# Design review: a nanobody against oligo-1,6-glucosidase

Target, oligo-1,6-glucosidase from a bioreactor metagenome (possibly a single domain): MSHYKHLIRLRKAQPVYAEGTFELILKNHPQVFAYLRKSDTKQVLVLTNLSRNPCQVDLPTRVANKKWQLLSTNTADMPAVAKRLQMQPYDAWVFEEIG

Starting nanobody: QVQLQESGGGLVMTGGSLRLSCAVSGRTLGLYIVAWFRQAPGKEREFVSGMFLIPGFTYSADSVKDRFTISRDKTKNTVYLQMNSLKPEDTAVYYCAARRLSNDDDFTGPSDFDYWGQGTQVTVSS

Computed backbone of the complex, before any changes:
Amino acid sequence: MSHYKHLIRLRKAQPVYAEGTFELILKNHPQVFAYLRKSDTKQVLVLTNLSRNPCQVDLPTRVANKKWQLLSTNTADMPAVAKRLQMQPYDAWVFEEIG
Amino acid sequence: QVQLQESGGGLVMTGGSLRLSCAVSGRTLGLYIVAWFRQAPGKEREFVSGMFLIPGFTYSADSVKDRFTISRDKTKNTVYLQMNSLKPEDTAVYYCAARRLSNDDDFTGPSDFDYWGQGTQVTVSS
């Protein structure tokens, strides 16, 4: 029974993202939802603190070592990508790779 | 909490177009995915198209990706589903739904969406 449900879900769960691929990162972080959206030459990094508490984020080295430009934020601050980041409650940051 | 209200359903001929609207209200909406689902008579509710409200990335079921487009008017807090080249098999009740972001890989399952509109009927005739 469970295998049948998984097969049905896989068929139904064939979404096509408008452009590029979707890669979830930081999956073990209890407060953060983060992902990469990658196309041929572009990559976007999205970071969100889902919690009402501030949190610290340690980015994977392969992500932190790239050059990023802030595209969008729901805060007045101008965050920048670093290996270690501090996020306030409900922060949502969108970065575009530039190098 | 999130509240959703659909509009724009109706009767349309095969090959025609229709735009559905979903008025969205609530707090911290940027932490949500909004998606369209549909349910035809005798069938299970199925995913159609969805959007991460921040930054507006969209994704669609393969069966509709070339004909349906999800979009957003941020000033009105409204999510749209533009449906083109409609076919009789697109006949269904269309639902707008929302879920909060979480660290799982399945953003198409209806059981993961906590907030639902009342639905709007779309009927495509020959």
């Amino acid at each position: 029974m469970s295998h049948y449900k998984h097969l049905i879900r896989l068929r139904k769960a064939q979404p096509v993202y408008a452009e590029g691929t979707f890669e979830l990162i930081l999956k073990n972080h209890p407060q953060v939802f983060a992902y990469l959206r990658k196309s041929d030459t572009k990559q976007v990094l999205v970071l969100t603190n889902l919690s009402r508490n501030p949190c610290q984020v340690d980015l994977p080295t392969r992500v932190a070592n790239k050059k990023w430009q802030l595209l969008s934020t729901n805060t007045a601050d101008m965050p920048a990508v670093a290996k270690r980041l501090q996020m306030q409650p409900y922060d949502a940051w969108v970065f575009e790779e530039i190098g | 909490q999130v509240q959703l209200q659909e509009s724009g359903g109706g009767l349309v001929m095969t090959g025609g177009s229709l735009r559905l609207s979903c008025a969205v209200s609530g707090r911290t909406l940027g932490l949500y995915i909004v998606a369209w689902f549909r349910q035809a008579p005798g069938k299970e509710r199925e995913f159609v198209s969805g959007m991460f409200l921040i930054p507006g990335f969209t994704y669609s079921a393969d069966s509709v990706k070339d004909r349906f487009t999800i979009s957003r008017d941020k000033t009105k807090n409204t999510v749209y589903l533009q449906m083109n080249s409609l076919k009789p098999e697109d006949t269904a009740v269309y639902y707008c739904a929302a879920r909060r972001l979480s660290n799982d890989d399945d953003f198409t399952g209806p059981s993961d969406f906590d907030y639902w509109g009342q639905g709007t009927q779309v009927t495509v005739s020959s």

The site combined a largely hydrophobic strand surface, including target F22, F33, Y35, V46 and V94, with loops around target P15, K27 and L50. The nanobody engaged it mainly through CDR2 and CDR3. Residues are numbered sequentially along each chain, not by an antibody scheme. All structures and outcomes here were predicted by computation, and none was checked by experiment.

## CDR1 and CDR3 on the hydrophobic surface

Round 1 combined L31N and F107Y. Binder L31 had rested on target T48, L50 and Y90, and binder F107 on target F22 and F33. With these replacements, the nanobody was expected to bind far less tightly than the start. No reliable pose emerged, possibly because asparagine suited the leucine's largely nonpolar surroundings poorly.

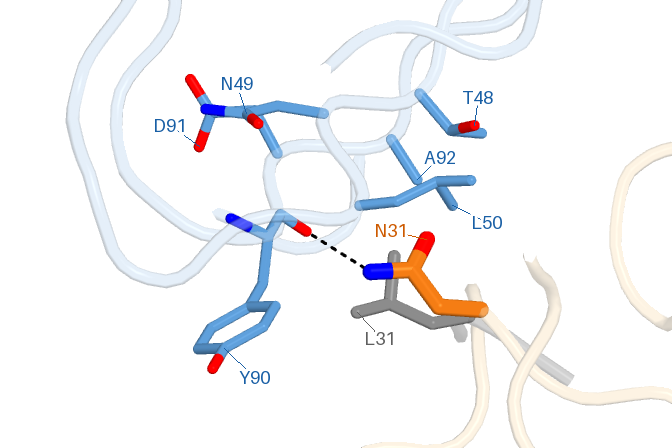
L31N near target T48, L50 and Y90, with the old side chain gray, the new one orange and target residues blue. Each close-up shows one of several predicted models, with close polar atoms joined by dashes; the text goes by what most predictions agree on, which may be fewer bonds.

Round 2 paired T28V with L101E. Binder T28 had touched target Y90, and binder L101 target F33 and L50. The variant was dropped, with far worse predicted binding. It could not be placed with confidence, and burying a charge against hydrophobic side chains was a plausible cause.

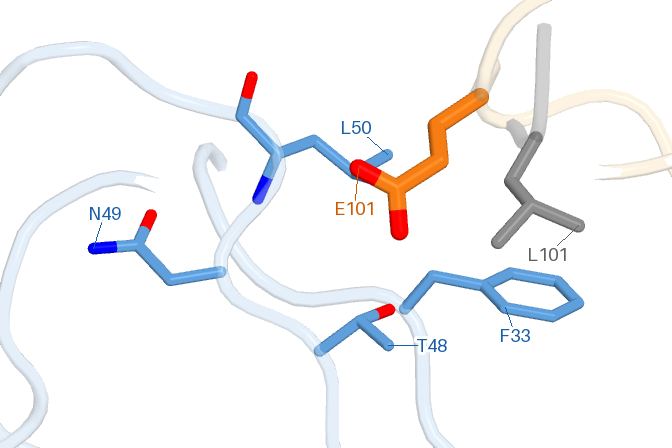
L101E, overlaid on the earlier pose, near target F33 and L50.

## CDR2 on the strands and CDR3 beside it

Round 3 tried P55A with F107Y. Binder P55 had lain against target V46 and V94, and binder F107 against target F22 and F33. The pair was computed to stabilize binding and became the running best. A55 kept target V94, while Y107 only grazed target L24 and F33, and binder T108 left target P15. Binder I54 gained packing with target V46 and V94 and a backbone hydrogen bond to target Y35. Removing proline may have let CDR2 settle closer, though neither replacement was tested alone.

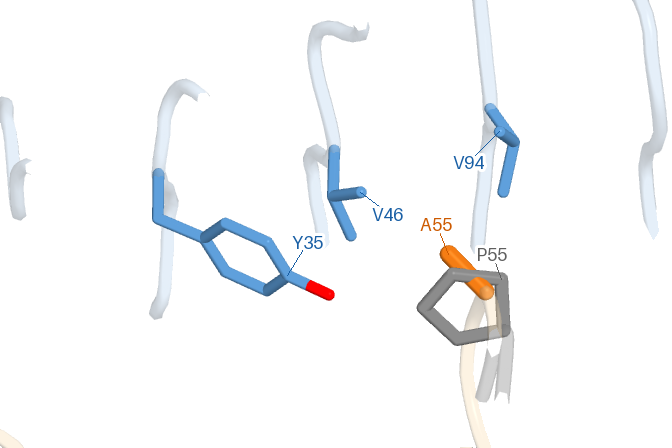
P55A beside target Y35, V46 and V94.

Round 4 made A55W and N103L. Binder A55 had touched target V94; binder N103 had contacted target K27 and F33 and hydrogen-bonded to the target's V32 backbone. With both in place, modelled binding was far worse than the running best. No dependable pose was found. Tryptophan may have been too bulky, and leucine's side chain could not supply the hydrogen bond.

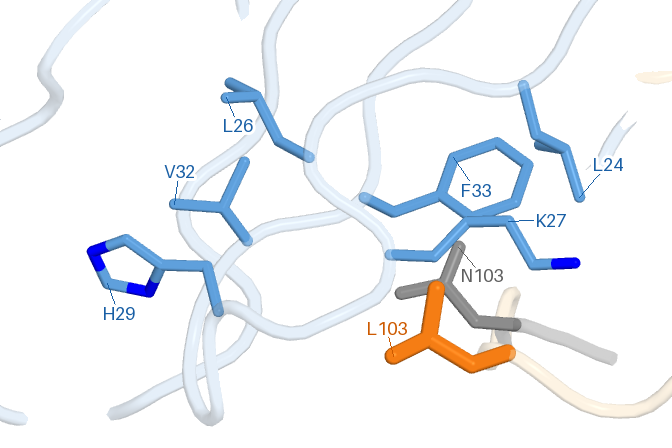
N103L, overlaid on the earlier pose, near target K27, V32 and F33.

Round 5 combined I54S with N103F, replacing the same asparagine. Binder I54 had covered target V46, A92 and V94, its backbone bonded to target Y35. Contact with the target was predicted to weaken greatly. The pose was uncertain, plausibly because serine gave up hydrophobic packing while phenylalanine removed a polar anchor.

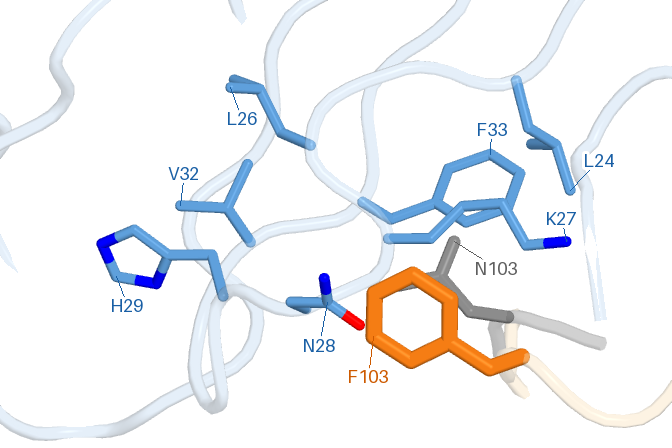
N103F, overlaid on the earlier pose, near target K27, H29 and V32.

Round 6 introduced D104L and Y107T. Binder D104 had only brushed target R9 and L24, and binder Y107 target L24 and F33. The nanobody was expected to bind far less tightly, and it had no credible placement. Such faint original contacts did not explain the loss.

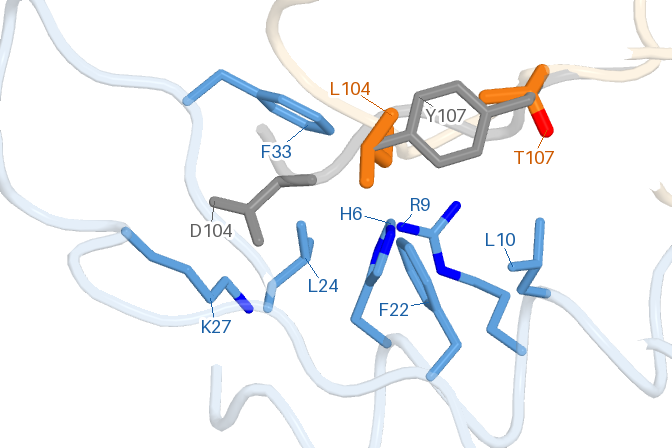
D104L and Y107T, overlaid on the earlier pose, near target R9, F22, L24 and F33.

Round 7 coupled A55P with R100Q. Binder A55 had met target V94, and binder R100 had hydrogen-bonded to the target's L50 backbone. The variant was discarded as a far weaker predicted binder, without a trustworthy pose. The start had accommodated proline, which cast suspicion on losing arginine, although the reversal could also have contributed.

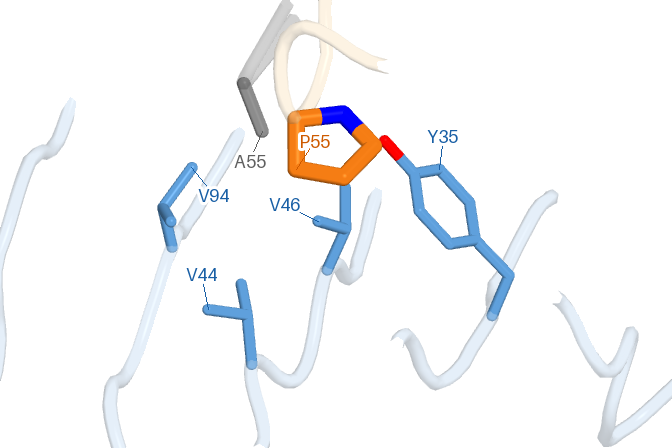
A55P, overlaid on the earlier pose, near target V46 and V94.

## Aromatic positions in CDR2 and the CDR3 loop

Round 8 tested Y59W and S102Y. Binder Y59 had lightly touched target V16, and binder S102 had skimmed target F33. The computed verdict was strongly destabilizing for binding. New contacts could not be assigned; perhaps the larger rings lacked room.

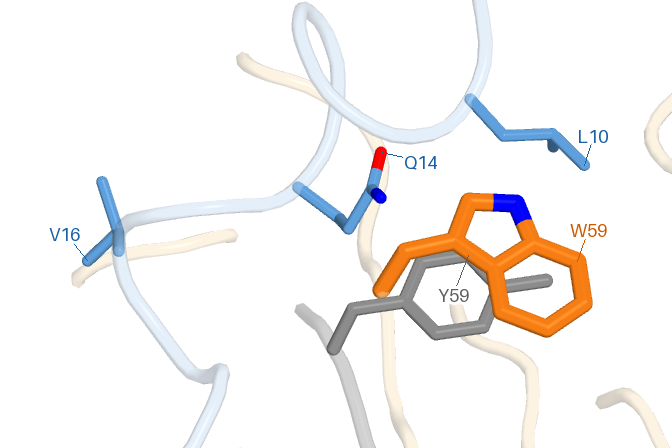
Y59W near target L10, Q14 and V16.

Round 9 made F57H and D104N. Binder F57 had leaned on target A18, F22 and R37, while binder D104 had grazed target R9 and L24. With this pair, modelled binding was far better, and the variant became the running best. H57 hydrogen-bonded to target Y35 and nestled against target Y35, R37 and V44; N104 made no lasting contact. Binder F52 lost its packing with target Y35, and binder I54 its backbone bond there. A compact polar ring may have suited the tyrosine and arginine, but removing the charge at binder position 104 could also have helped.

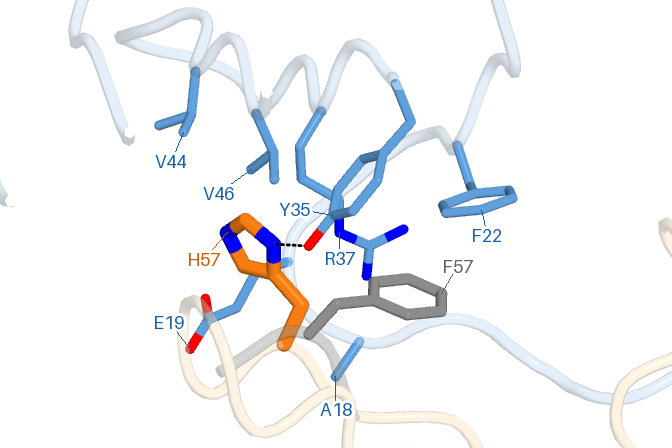
F57H among target F22, Y35, R37 and V44.

Round 10 paired F52Y with Y107F. Binder F52 had sat against target F22 and F33, and binder Y107 by now against target F22. The association was predicted to weaken sharply, and no convincing pose remained. Since the start had carried F107, the likelier cause was the new hydroxyl in a snug aromatic cluster.

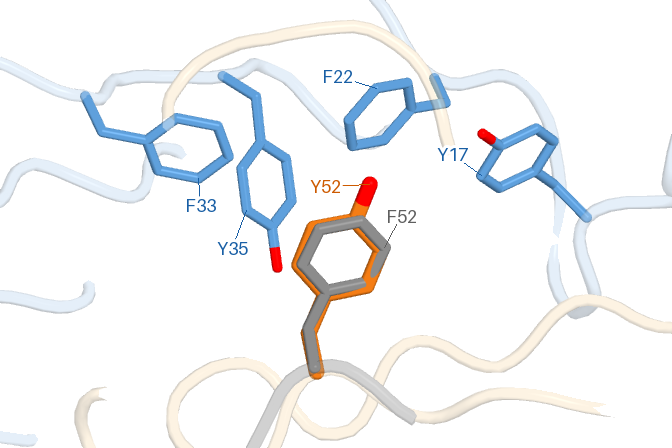
F52Y, overlaid on the earlier pose, near target F22, F33 and Y35.

Round 11 tried L101Y and D106T. Binder L101 had contacted target F33 and L50, whereas binder D106 had no steady partner. The nanobody was expected to bind much less tightly. Y101 kept those contacts and added target T48, T106 brushed target A13 and P15, and binder T28 reached target Y90. These gains left the loss unexplained.

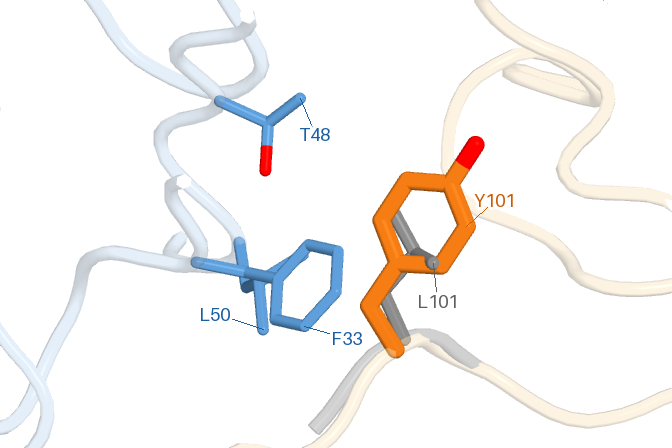
L101Y beside target F33, T48 and L50.

Round 12 combined F52M and T58A. Binder F52 had touched target F22 and F33, and binder T58 had shared a backbone-to-backbone hydrogen bond with target A18. The variant was set aside for far poorer predicted binding. In a shifted pose, M52 met target F22 and Y35, binder H57 gained target F22, and A58 merely grazed target Y17 and R37. Losing target F33 and the backbone pairing may have been costly.

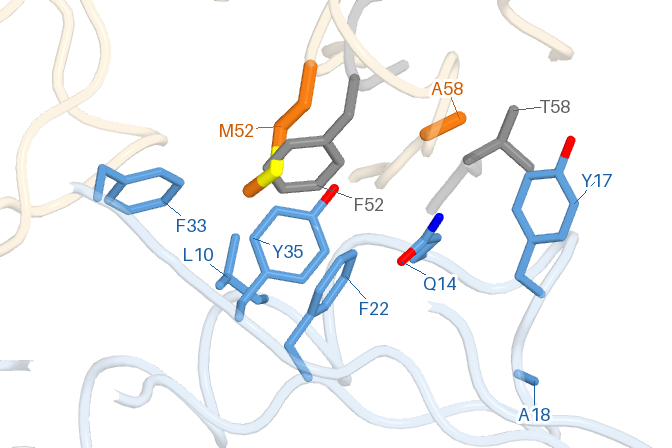
F52M and T58A near target Y17, A18, F22, F33 and Y35.

Round 13 joined F52Y to T108L. Binder F52 had lain on target F22 and F33, and binder T108 on target P15. The pair was computed to be highly destabilizing for binding, with no reliable placement. The echo of round 10 pointed toward the hydroxyl without isolating it.

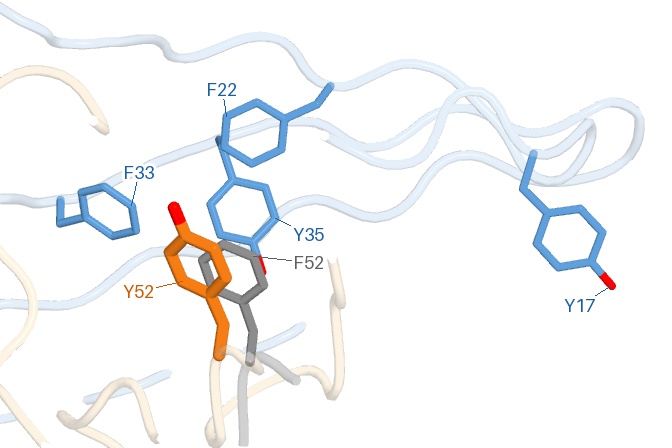
F52Y beside target Y17, F22, F33 and Y35.

Round 14 introduced F52I and S102T. Binder F52 had engaged target F22 and F33, while binder S102 had scarcely reached the latter. With these in place, modelled binding was far worse and the pose unresolved. Branched isoleucine may have fitted poorly where a flat ring had been.

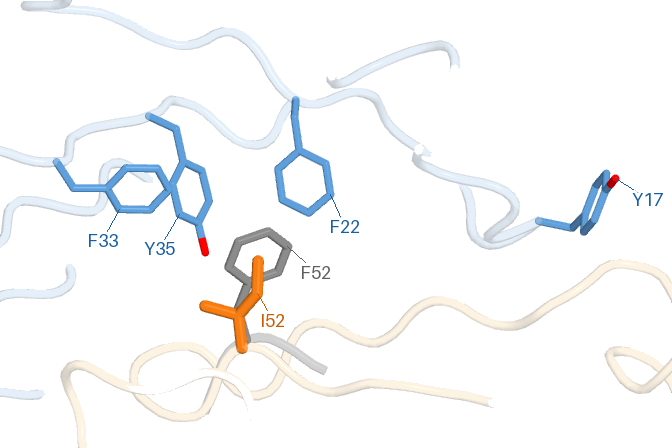
F52I near target F22, F33 and Y35.

Round 15 made F52L and Y59F. Binder F52 had occupied the same aromatic cluster, and binder Y59 had rested on target P15 and Y17. The hold on the target was predicted to weaken greatly, and no clear pose appeared. Hydrophobicity alone may have been insufficient at position 52, or the hydroxyl at 59 may have mattered.

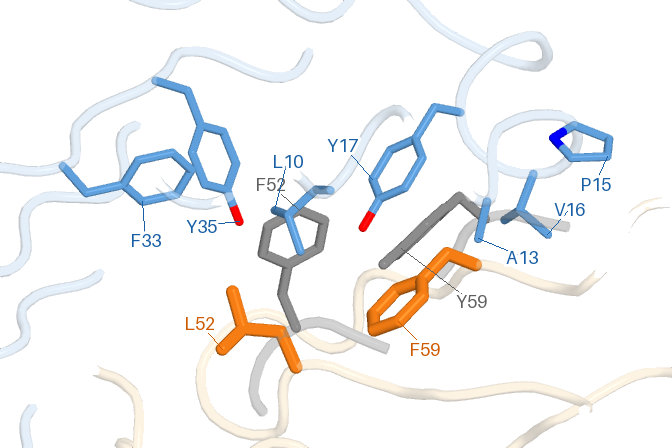
Y59F and F52L near target P15, Y17, F33 and Y35.

## CDR3 against the target backbone

Round 16 tested R100K and N103Y. Binder R100 had bonded to the target's L50 backbone; binder N103 had bonded to its V32 backbone and touched its K27. The nanobody was expected to bind far less tightly. Y103 retained the backbone bond and packed against target V32, but K100 found no stable partner. Lysine may have lacked arginine's reach and geometry, though tyrosine's bulk was also suspect.

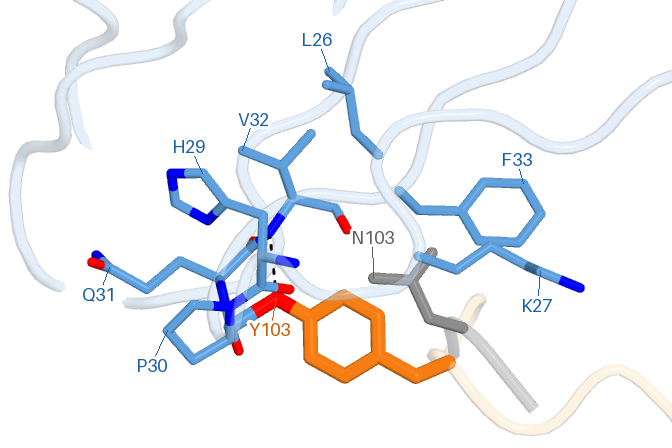
N103Y near target K27, H29 and V32.

Round 17 paired N103W with T108L. Binder N103 had held target K27 and the V32 backbone, and binder T108 had touched target P15. The variant was dropped, its predicted binding far worse. W103 kept the bond and spread over target L24, L26, K27, V32 and F33, while L108 met target V16. The pose moved, bringing binder H57 onto target F22, binder D62 onto target P15, and binder S60 into backbone pairing with target Y17. The extra bulk may have displaced the nanobody from a better fit.

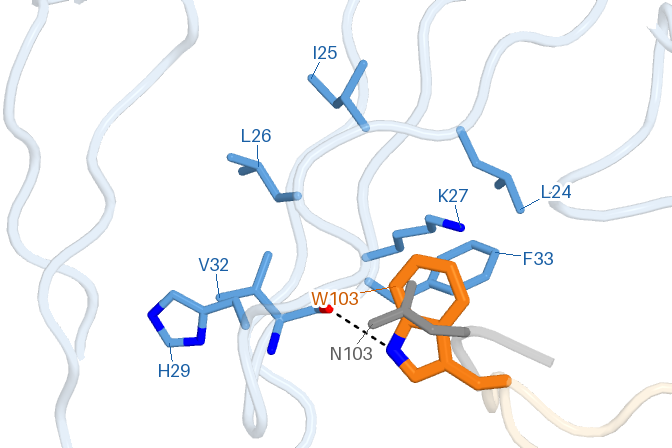
N103W among target L24, L26, K27, V32 and F33.

## The whole interface

The best design overall came from round 9: QVQLQESGGGLVMTGGSLRLSCAVSGRTLGLYIVAWFRQAPGKEREFVSGMFLIAGHTYSADSVKDRFTISRDKTKNTVYLQMNSLKPEDTAVYYCAARRLSNNDDYTGPSDFDYWGQGTQVTVSS

It carried P55A, F57H, D104N and F107Y and was predicted to bind far better than the start. Its interface, modelled with moderate confidence, also included a salt bridge from binder D105 to target K27.

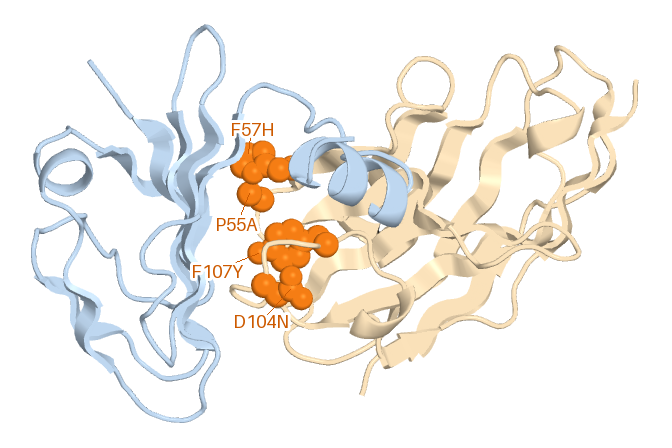
The final complex, with the target pale blue, the binder pale orange and side chains that differ from the start as orange spheres.

The predictions favored hydrophobic cover for the strands: binder F52 on target F22 and F33, binder I54 on target V46, A92 and V94, binder L31 on target T48 and Y90, and binder L101 on target F33 and L50. They also favored a small residue at binder position 55 together with tyrosine at 107, and a hydrogen-bonding histidine at 57 together with neutral asparagine at 104.

Around that core, the preferred design gripped the target's backbone, through the main chain of binder T58 and S60 at target A18 and V16, and the polar side chains of binder R100 and N103 at target L50 and V32.

The predictions disfavored replacing binder F52 or R100, putting leucine or aromatics at 103, and introducing polar or charged groups at 31, 54 or 101. Added contacts did not reliably improve predicted binding. Because every round changed two residues, each preference for a single position remained an inference.